# Designing a minibinder for a Mycobacterium prevent-host-death family protein

Target sequence: MRRRDAEDLVLITASRAAQQREAASATSRLFVAMMQHGRGARDLVTEALPDAFPWVAFLSQEEVHEFVDELVATMRAADSIDNPVPVAQVIESWRHTAEVLADPELAAVLAAPSDGDYGRVPPPE

Starting minibinder: MTEEEREEELEELKYIKWLIREFLNEVRKLEEARDDGESILGPEWQAIVELFEKIEEIIDEKLQ

Predicted structure:
Amino acid sequence: MRRRDAEDLVLITASRAAQQREAASATSRLFVAMMQHGRGARDLVTEALPDAFPWVAFLSQEEVHEFVDELVATMRAADSIDNPVPVAQVIESWRHTAEVLADPELAAVLAAPSDGDYGRVPPPE
Amino acid sequence: MTEEEREEELEELKYIKWLIREFLNEVRKLEEARDDGESILGPEWQAIVELFEKIEEIIDEKLQ
Repeated sequence: MRRRDAEDLVLITASRAAQQREAASATSRLFVAMMQHGRGARDLVTEALPDAFPWVAFLSQEEVHEFVDELVATMRAADSIDNPVPVAQVIESWRHTAEVLADPELAAVLAAPSDGDYGRVPPPE
Repeated sequence: MTEEEREEELEELKYIKWLIREFLNEVRKLEEARDDGESILGPEWQAIVELFEKIEEIIDEKLQ
């Protein structure tokens, strides 16, 4: 029964991956549904955001709103194709932006409008 | 704030809380199918779950 045991292990692994996608889909559906209930939900998200994402403290209020808007839009798109990866990538990208803004040396380099060494767009907005 | 506006705010808060509770129940059921005690979500998604838990806490404070 060793061949059957190996197939059982593969099925268990595939089932766990499906459970992970299902949990991400449920999370996306909740977030999108909540945000459709207008400014009350957005205010609650904004108030709670630092507890879940402490690095948002380095973002401006406008950047925080952009982060939330991008999360919602990406959750809709990612859920439509049953792929949660883009949502995690948006979060990671905004965390990297906050890390750059929190680093005085990197922030000074990015803020320098200088004579032509400025060749890159800012981190995602 | 009018009484009508206050009632609408409370109803919205109750509905948002209901959505969060439905989600947490769904996630908990998926995690109970595992016996290792770890979250089935990666750290970025787990942070979103933590966001919802904090939102529920804030709503409970407003409803008390």

All structures and outcomes here are computed predictions, not laboratory measurements.

## The two helices and their connecting loop

Problem: What happens with methionine in place of the binder's Ile20, glutamine in place of Arg34 and valine in place of Trp45?

Solution: The predicted effect is strongly negative. Trp45, on the second helix, lies against target Ala24, Thr27, Pro84 and Val87 and hydrogen-bonds to the Pro84 backbone. Valine reaches only Ala24, and the binder's loop loses its hold on target Ala23. Removing the ring is the likeliest cause, though three mutations arrive together.

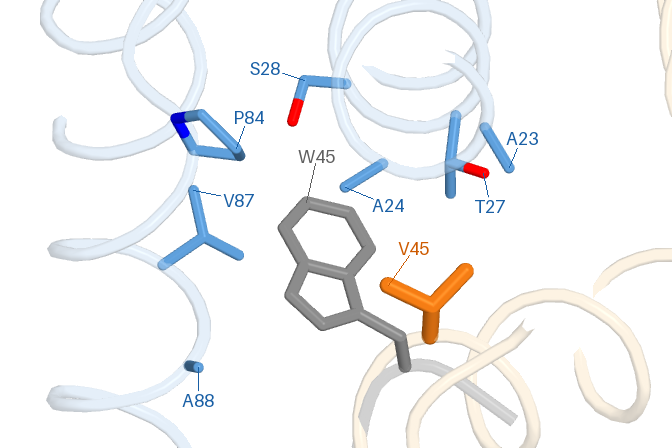
Valine in place of Trp45 near target Ala24, Thr27, Pro84 and Val87, with the old side chain gray, the new one orange and target residues blue. The close-ups each come from a single predicted structure, whose polar contacts are dashed; the text follows the consensus of the predictions, so the two can differ.

Problem: How does the binder fare with threonine in place of Phe23, on its first helix?

Solution: It scores above the starting design and becomes the parent for the next candidate. Phenylalanine touches target Ala26 and Leu30, whereas threonine touches Thr27 and Leu30. Binder Val27 also gains contact with target Ala23, suggesting that a smaller side chain lets the helices settle together.

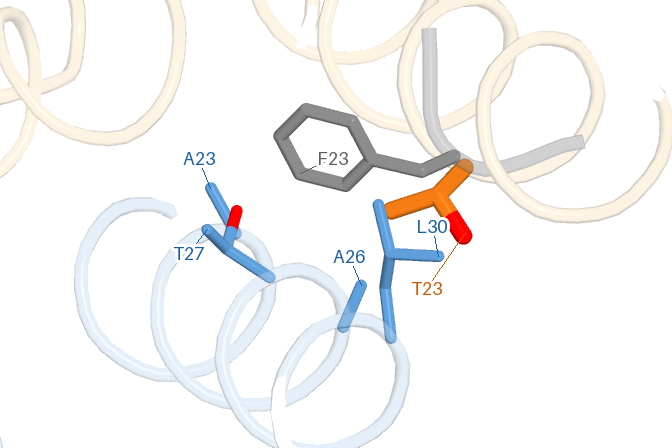
Threonine in place of Phe23, with target Ala23, Ala26, Thr27 and Leu30.

Problem: Can the second helix take aspartate in place of Ala47, methionine in place of Ile58 and glycine in place of Ile59?

Solution: The combination is predicted to be harmful, so the parent stays. Methionine adds contact with target Leu44, but glycine gives up Ile59's contact with it and may loosen the helix. Aspartate puts a charge against nonpolar target Phe53. Either change could be costly.

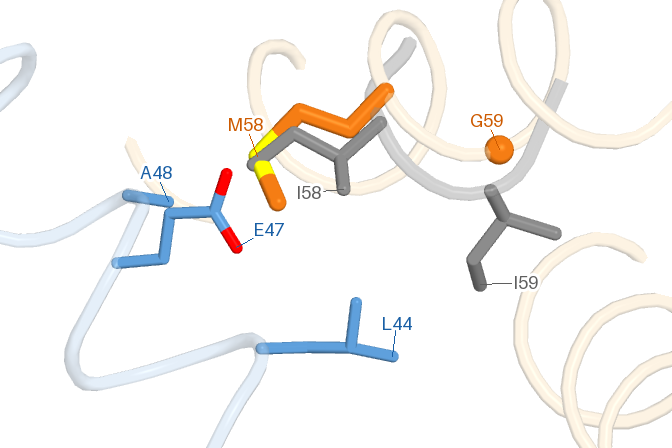
Methionine in place of Ile58 and glycine in place of Ile59, with target Leu44, Glu47 and Ala48.

Problem: What does tyrosine in place of Leu19 do on the first helix?

Solution: It is predicted to be harmless but no help, and is not kept. Both side chains rest on target Leu30 and Ala33, so the ring finds no new partner.

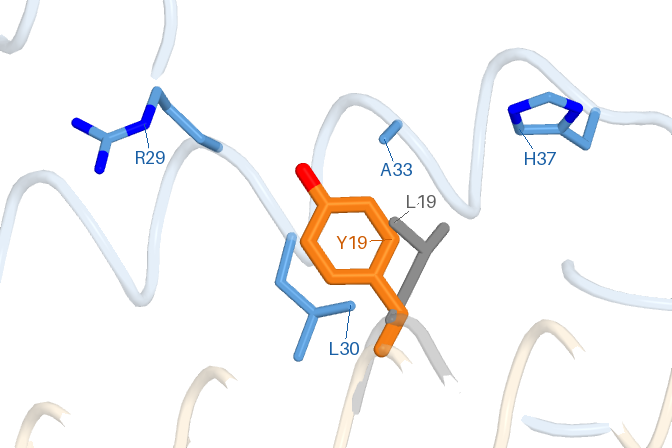
Tyrosine in place of Leu19, with target Leu30 and Ala33.

## The aromatic positions and the rim

Problem: What follows from lysine in place of Phe52, on the second helix?

Solution: This candidate scores below the parent and is dropped. Phenylalanine sits against target Thr27, Phe31 and Met34. Lysine hydrogen-bonds to the Thr27 backbone and touches Leu30, but loses Phe31 and Met34. A charged chain seems a poor substitute for a ring in this greasy patch.

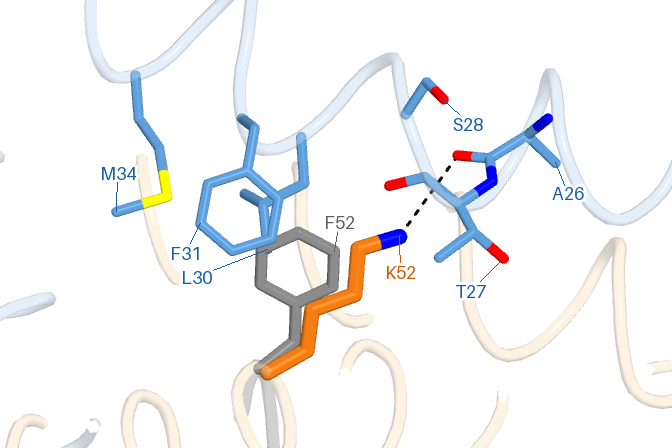
Lysine in place of Phe52, with target Thr27, Leu30, Phe31 and Met34.

Problem: What about asparagine in place of Arg34 and valine in place of Ile40, both in the loop, with tyrosine in place of Trp45?

Solution: The predicted effect is neutral, and the parent remains. Asparagine removes a positive charge near target Arg16, while valine loses contact with target Gln19 and Ala23. Tyrosine preserves most of tryptophan's packing and hydrogen-bonds to target Ser28, but loses Met75 and the bond to Pro84. Gains and losses may cancel.

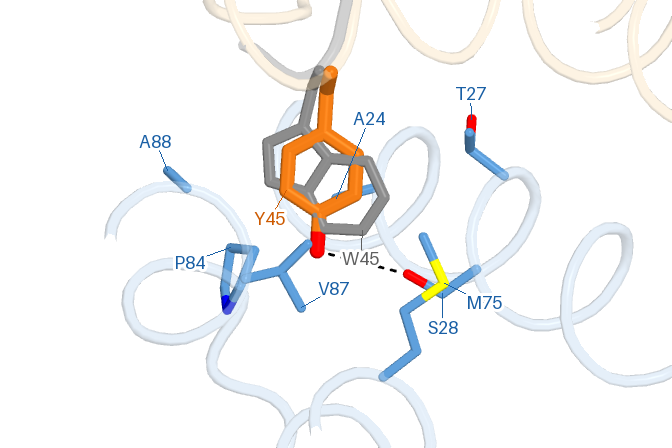
Tyrosine in place of Trp45, with target Thr27, Ser28, Met75 and Pro84.

Problem: Does aspartate in place of Glu12, on the first helix, matter?

Solution: It scores level with the parent and is set aside. Both acids only graze the target around His37, so shortening the side chain probably has little to disturb.

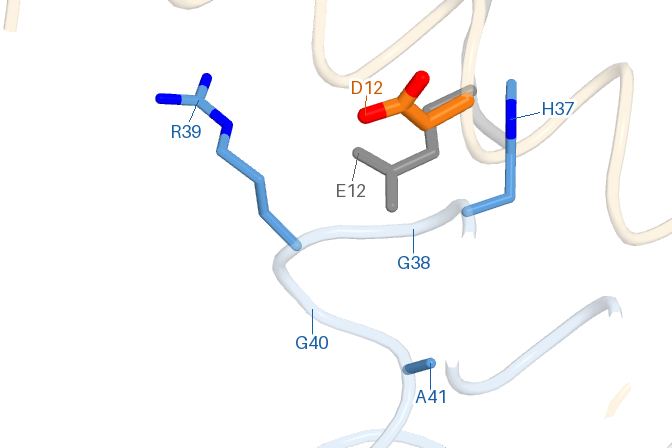
Aspartate in place of Glu12, with target His37 and Arg39.

Problem: What comes of serine in place of the loop's Gly42, with tyrosine in place of both Trp45 and Phe52?

Solution: The predicted effect is positive, and all three mutations pass into a new parent. Tyr52 retains phenylalanine's partners, adds target Leu30 and hydrogen-bonds to the backbone of target Thr27 and Phe31. Tyr45 bonds to both target Ser28 and the Pro84 backbone, while Ser42 merely brushes target Ala88. Combining a ring with a hydroxyl at 52 is a plausible source of the gain, but is not tested alone.

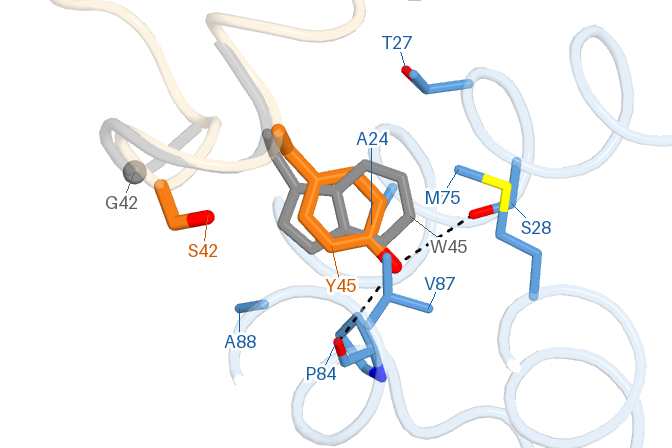
Tyrosine in place of Trp45 and serine in place of Gly42, with target Ser28, Pro84 and Ala88.

## The nonpolar patches

Problem: How does the binder respond to phenylalanine in place of Leu19, glutamine in place of Arg34 and tryptophan in place of Ile55?

Solution: The set is predicted to be harmful and is discarded. On the second helix, tryptophan keeps Ile55's contacts with target Leu44 and Val45 and adds Met34, Met35 and Ala48. Phe19 also touches more of the target. However, binder Thr23 and Val27 lose target Ala26 and Ala23, and Tyr45 loses its bond to Ser28. The added bulk may push the rest of the interface out of position.

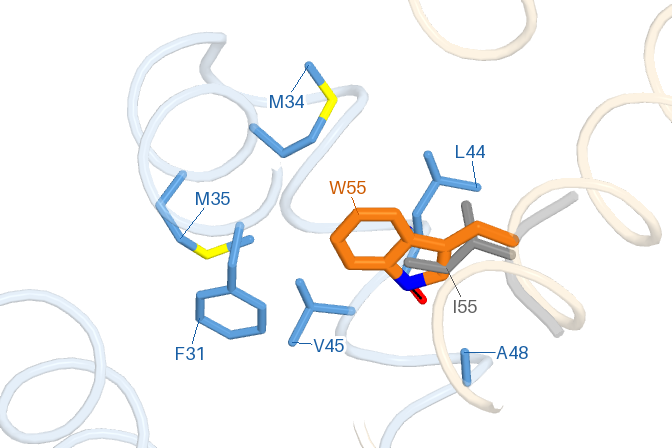
Tryptophan in place of Ile55, with target Met34, Met35, Leu44, Val45 and Ala48.

Problem: What does valine in place of the loop's Ile40 do alone?

Solution: The prediction hardly moves, and isoleucine stays. Isoleucine spans target Gln19, Gln20 and Ala23, while valine touches only Ala23. The glutamine contacts appear dispensable.

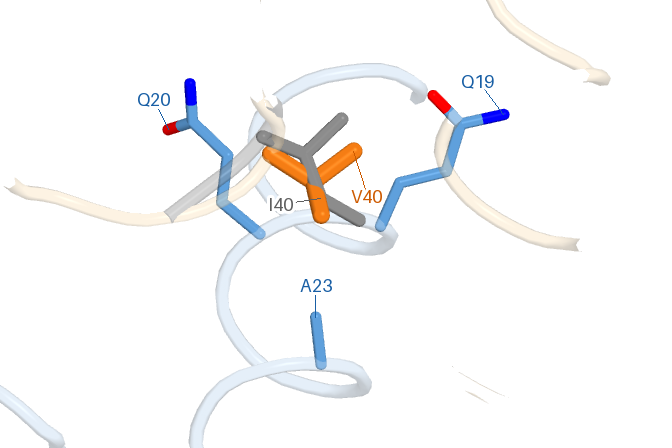
Valine in place of Ile40, with target Gln19, Gln20 and Ala23.

Problem: What happens with phenylalanine in place of Tyr45?

Solution: The mutation is predicted to be harmless, though it is not adopted. Both hydrogen bonds vanish, yet the ring still covers target Ala24, Thr27, Pro84 and Val87. This suggests that packing matters more here than the hydroxyl.

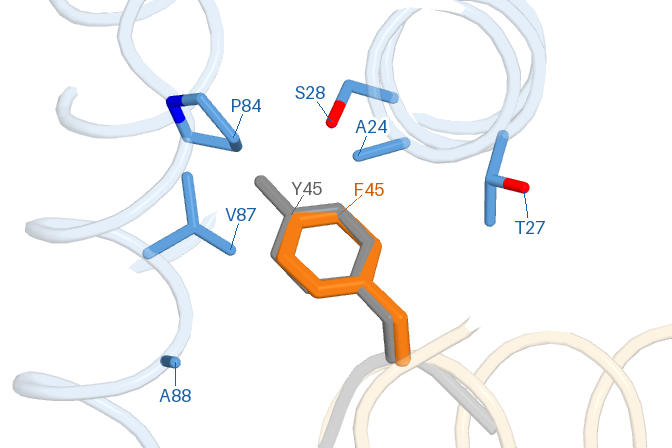
Phenylalanine in place of Tyr45, with target Ala24, Thr27, Ser28, Pro84 and Val87.

Problem: What is the effect of proline in place of Ile16 and glutamate in place of Leu30 on the first helix, with isoleucine in place of Glu44 on the second?

Solution: This candidate scores far below the parent, which stands. Proline loses target Ala41 and tends to break helices. Glutamate trades leucine's packing on target Glu22 and Ala23 for a like charge beside Glu22. These probably outweigh any benefit from Ile44, which keeps contact with target Ala88 and Ile91 while removing a negative charge near Glu92.

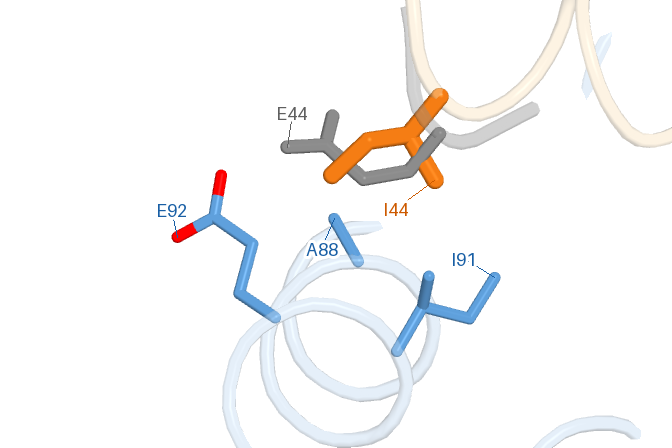
Isoleucine in place of Glu44, with target Ala88, Ile91 and Glu92.

## The loop and its surroundings

Problem: What results from serine in place of Thr2, asparagine in place of Arg34 and isoleucine in place of Glu56?

Solution: Together they are predicted to be helpful, and this candidate becomes the parent. Asn34 replaces a like-charge encounter with target Arg16 with a hydrogen bond. Positions 2 and 56 make no lasting target contact before or after. Asparagine is the most visible explanation, but it also appeared in an earlier neutral candidate, so the others may contribute indirectly.

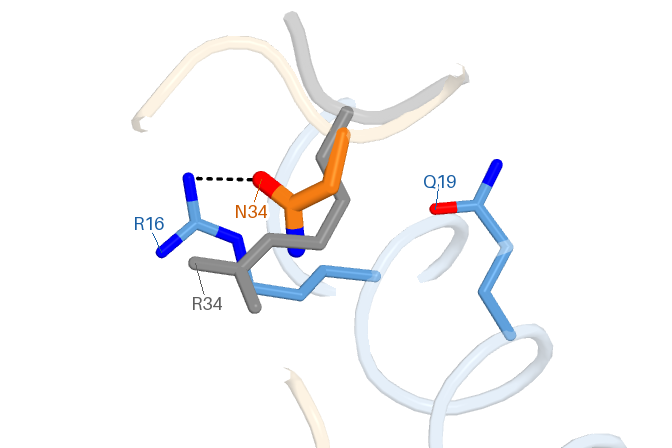
Asparagine in place of Arg34, with target Arg16 and Gln19.

Problem: How does valine in place of Ile40 fare in this parent?

Solution: Its predicted effect is negligible, and it is not carried forward. Valine gives up target Gln19 but holds Gln20 and Ala23, apparently enough for this loop position.

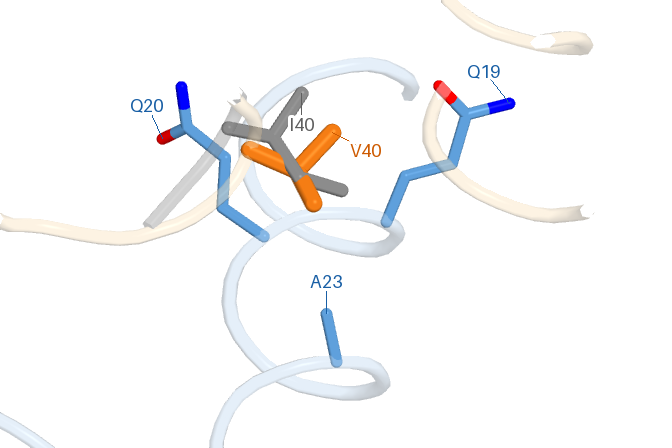
Valine in place of Ile40, beside target Gln19, Gln20 and Ala23.

Problem: What about serine in place of Ile20, aspartate in place of Asn34 and phenylalanine in place of Tyr52?

Solution: The predicted effect is strongly negative, so the parent is retained. On the first helix, Ile20 packs against target Leu30 and Met34, whereas serine only skims Met34. Phe52 loses tyrosine's backbone hydrogen bonds and its contacts with target Thr27 and Leu30. Asp34 gains a salt bridge to target Arg16, but this seems unable to offset two losses on the same nonpolar patch.

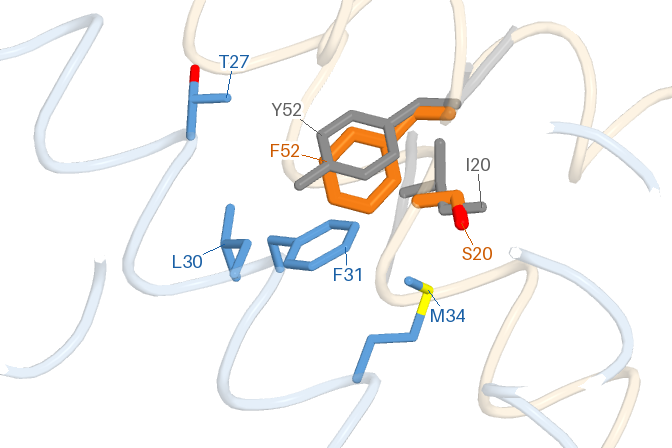
Phenylalanine in place of Tyr52 and serine in place of Ile20, with target Thr27, Leu30, Phe31 and Met34.

Problem: What follows from lysine in place of Glu26, glycine in place of Asp35 and valine in place of Ile40?

Solution: The candidate scores about even with the parent and does not replace it. Position 26, on the first helix, swaps a salt bridge with target Arg29 for one with Glu22, so either charge finds a partner. Position 35 has no persistent target contact either way, and valine again loses Gln19.

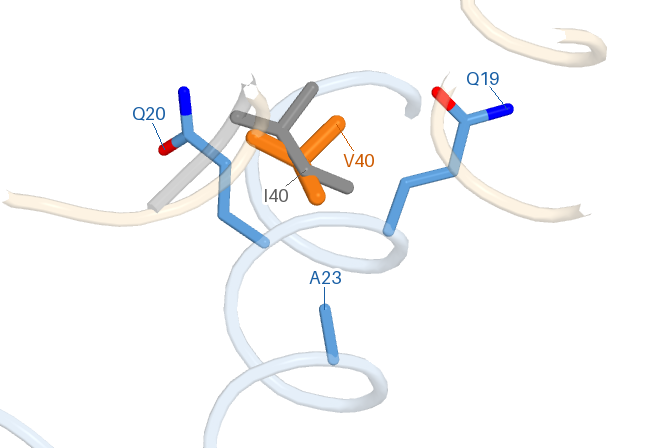
Valine in place of Ile40, near target Gln19, Gln20 and Ala23.

## The whole interface

The best design is the last parent, which scores far above the start and has a confidently predicted interface. It carries the mutations to Ser2, Thr23, Asn34, Ser42, Tyr45, Tyr52 and Ile56.

Final sequence: MSEEEREEELEELKYIKWLIRETLNEVRKLEEANDDGESILSPEYQAIVELYEKIIEIIDEKLQ

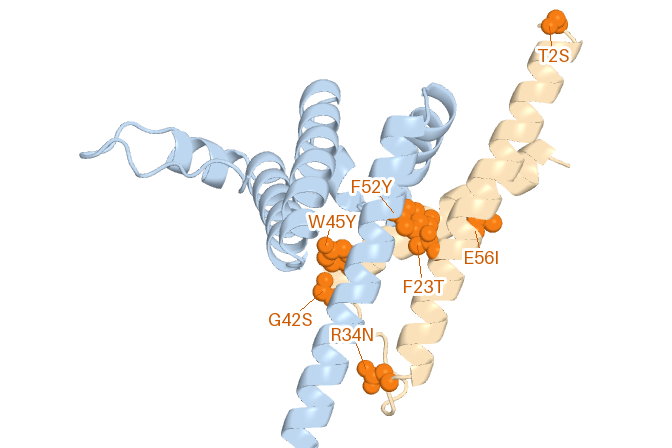
The final complex, with the target pale blue, the binder pale orange and side chains that differ from the start as orange spheres.

The predictions favor an aromatic ring at binder position 45, against target Ala24, Thr27, Pro84 and Val87, and another at 52, against target Phe31 and Met34. The hydroxyl looks optional at 45 but may help at 52. They also favor compact threonine over phenylalanine at 23. The best design keeps branched nonpolar side chains at 16, 20, 55 and 59, covering the target patch around Leu30, Met34 and Leu44, and leucine at 30 against target Ala23. Neutral asparagine at 34 appears to suit target Arg16, while positions 12, 19, 26 and 40 tolerate some variation.

The clearest thing to avoid is lysine at 52. Mutations tried only in groups also argue against small side chains at 20 or 45, tryptophan at 55, an acid at 30, and proline or glycine within the helices.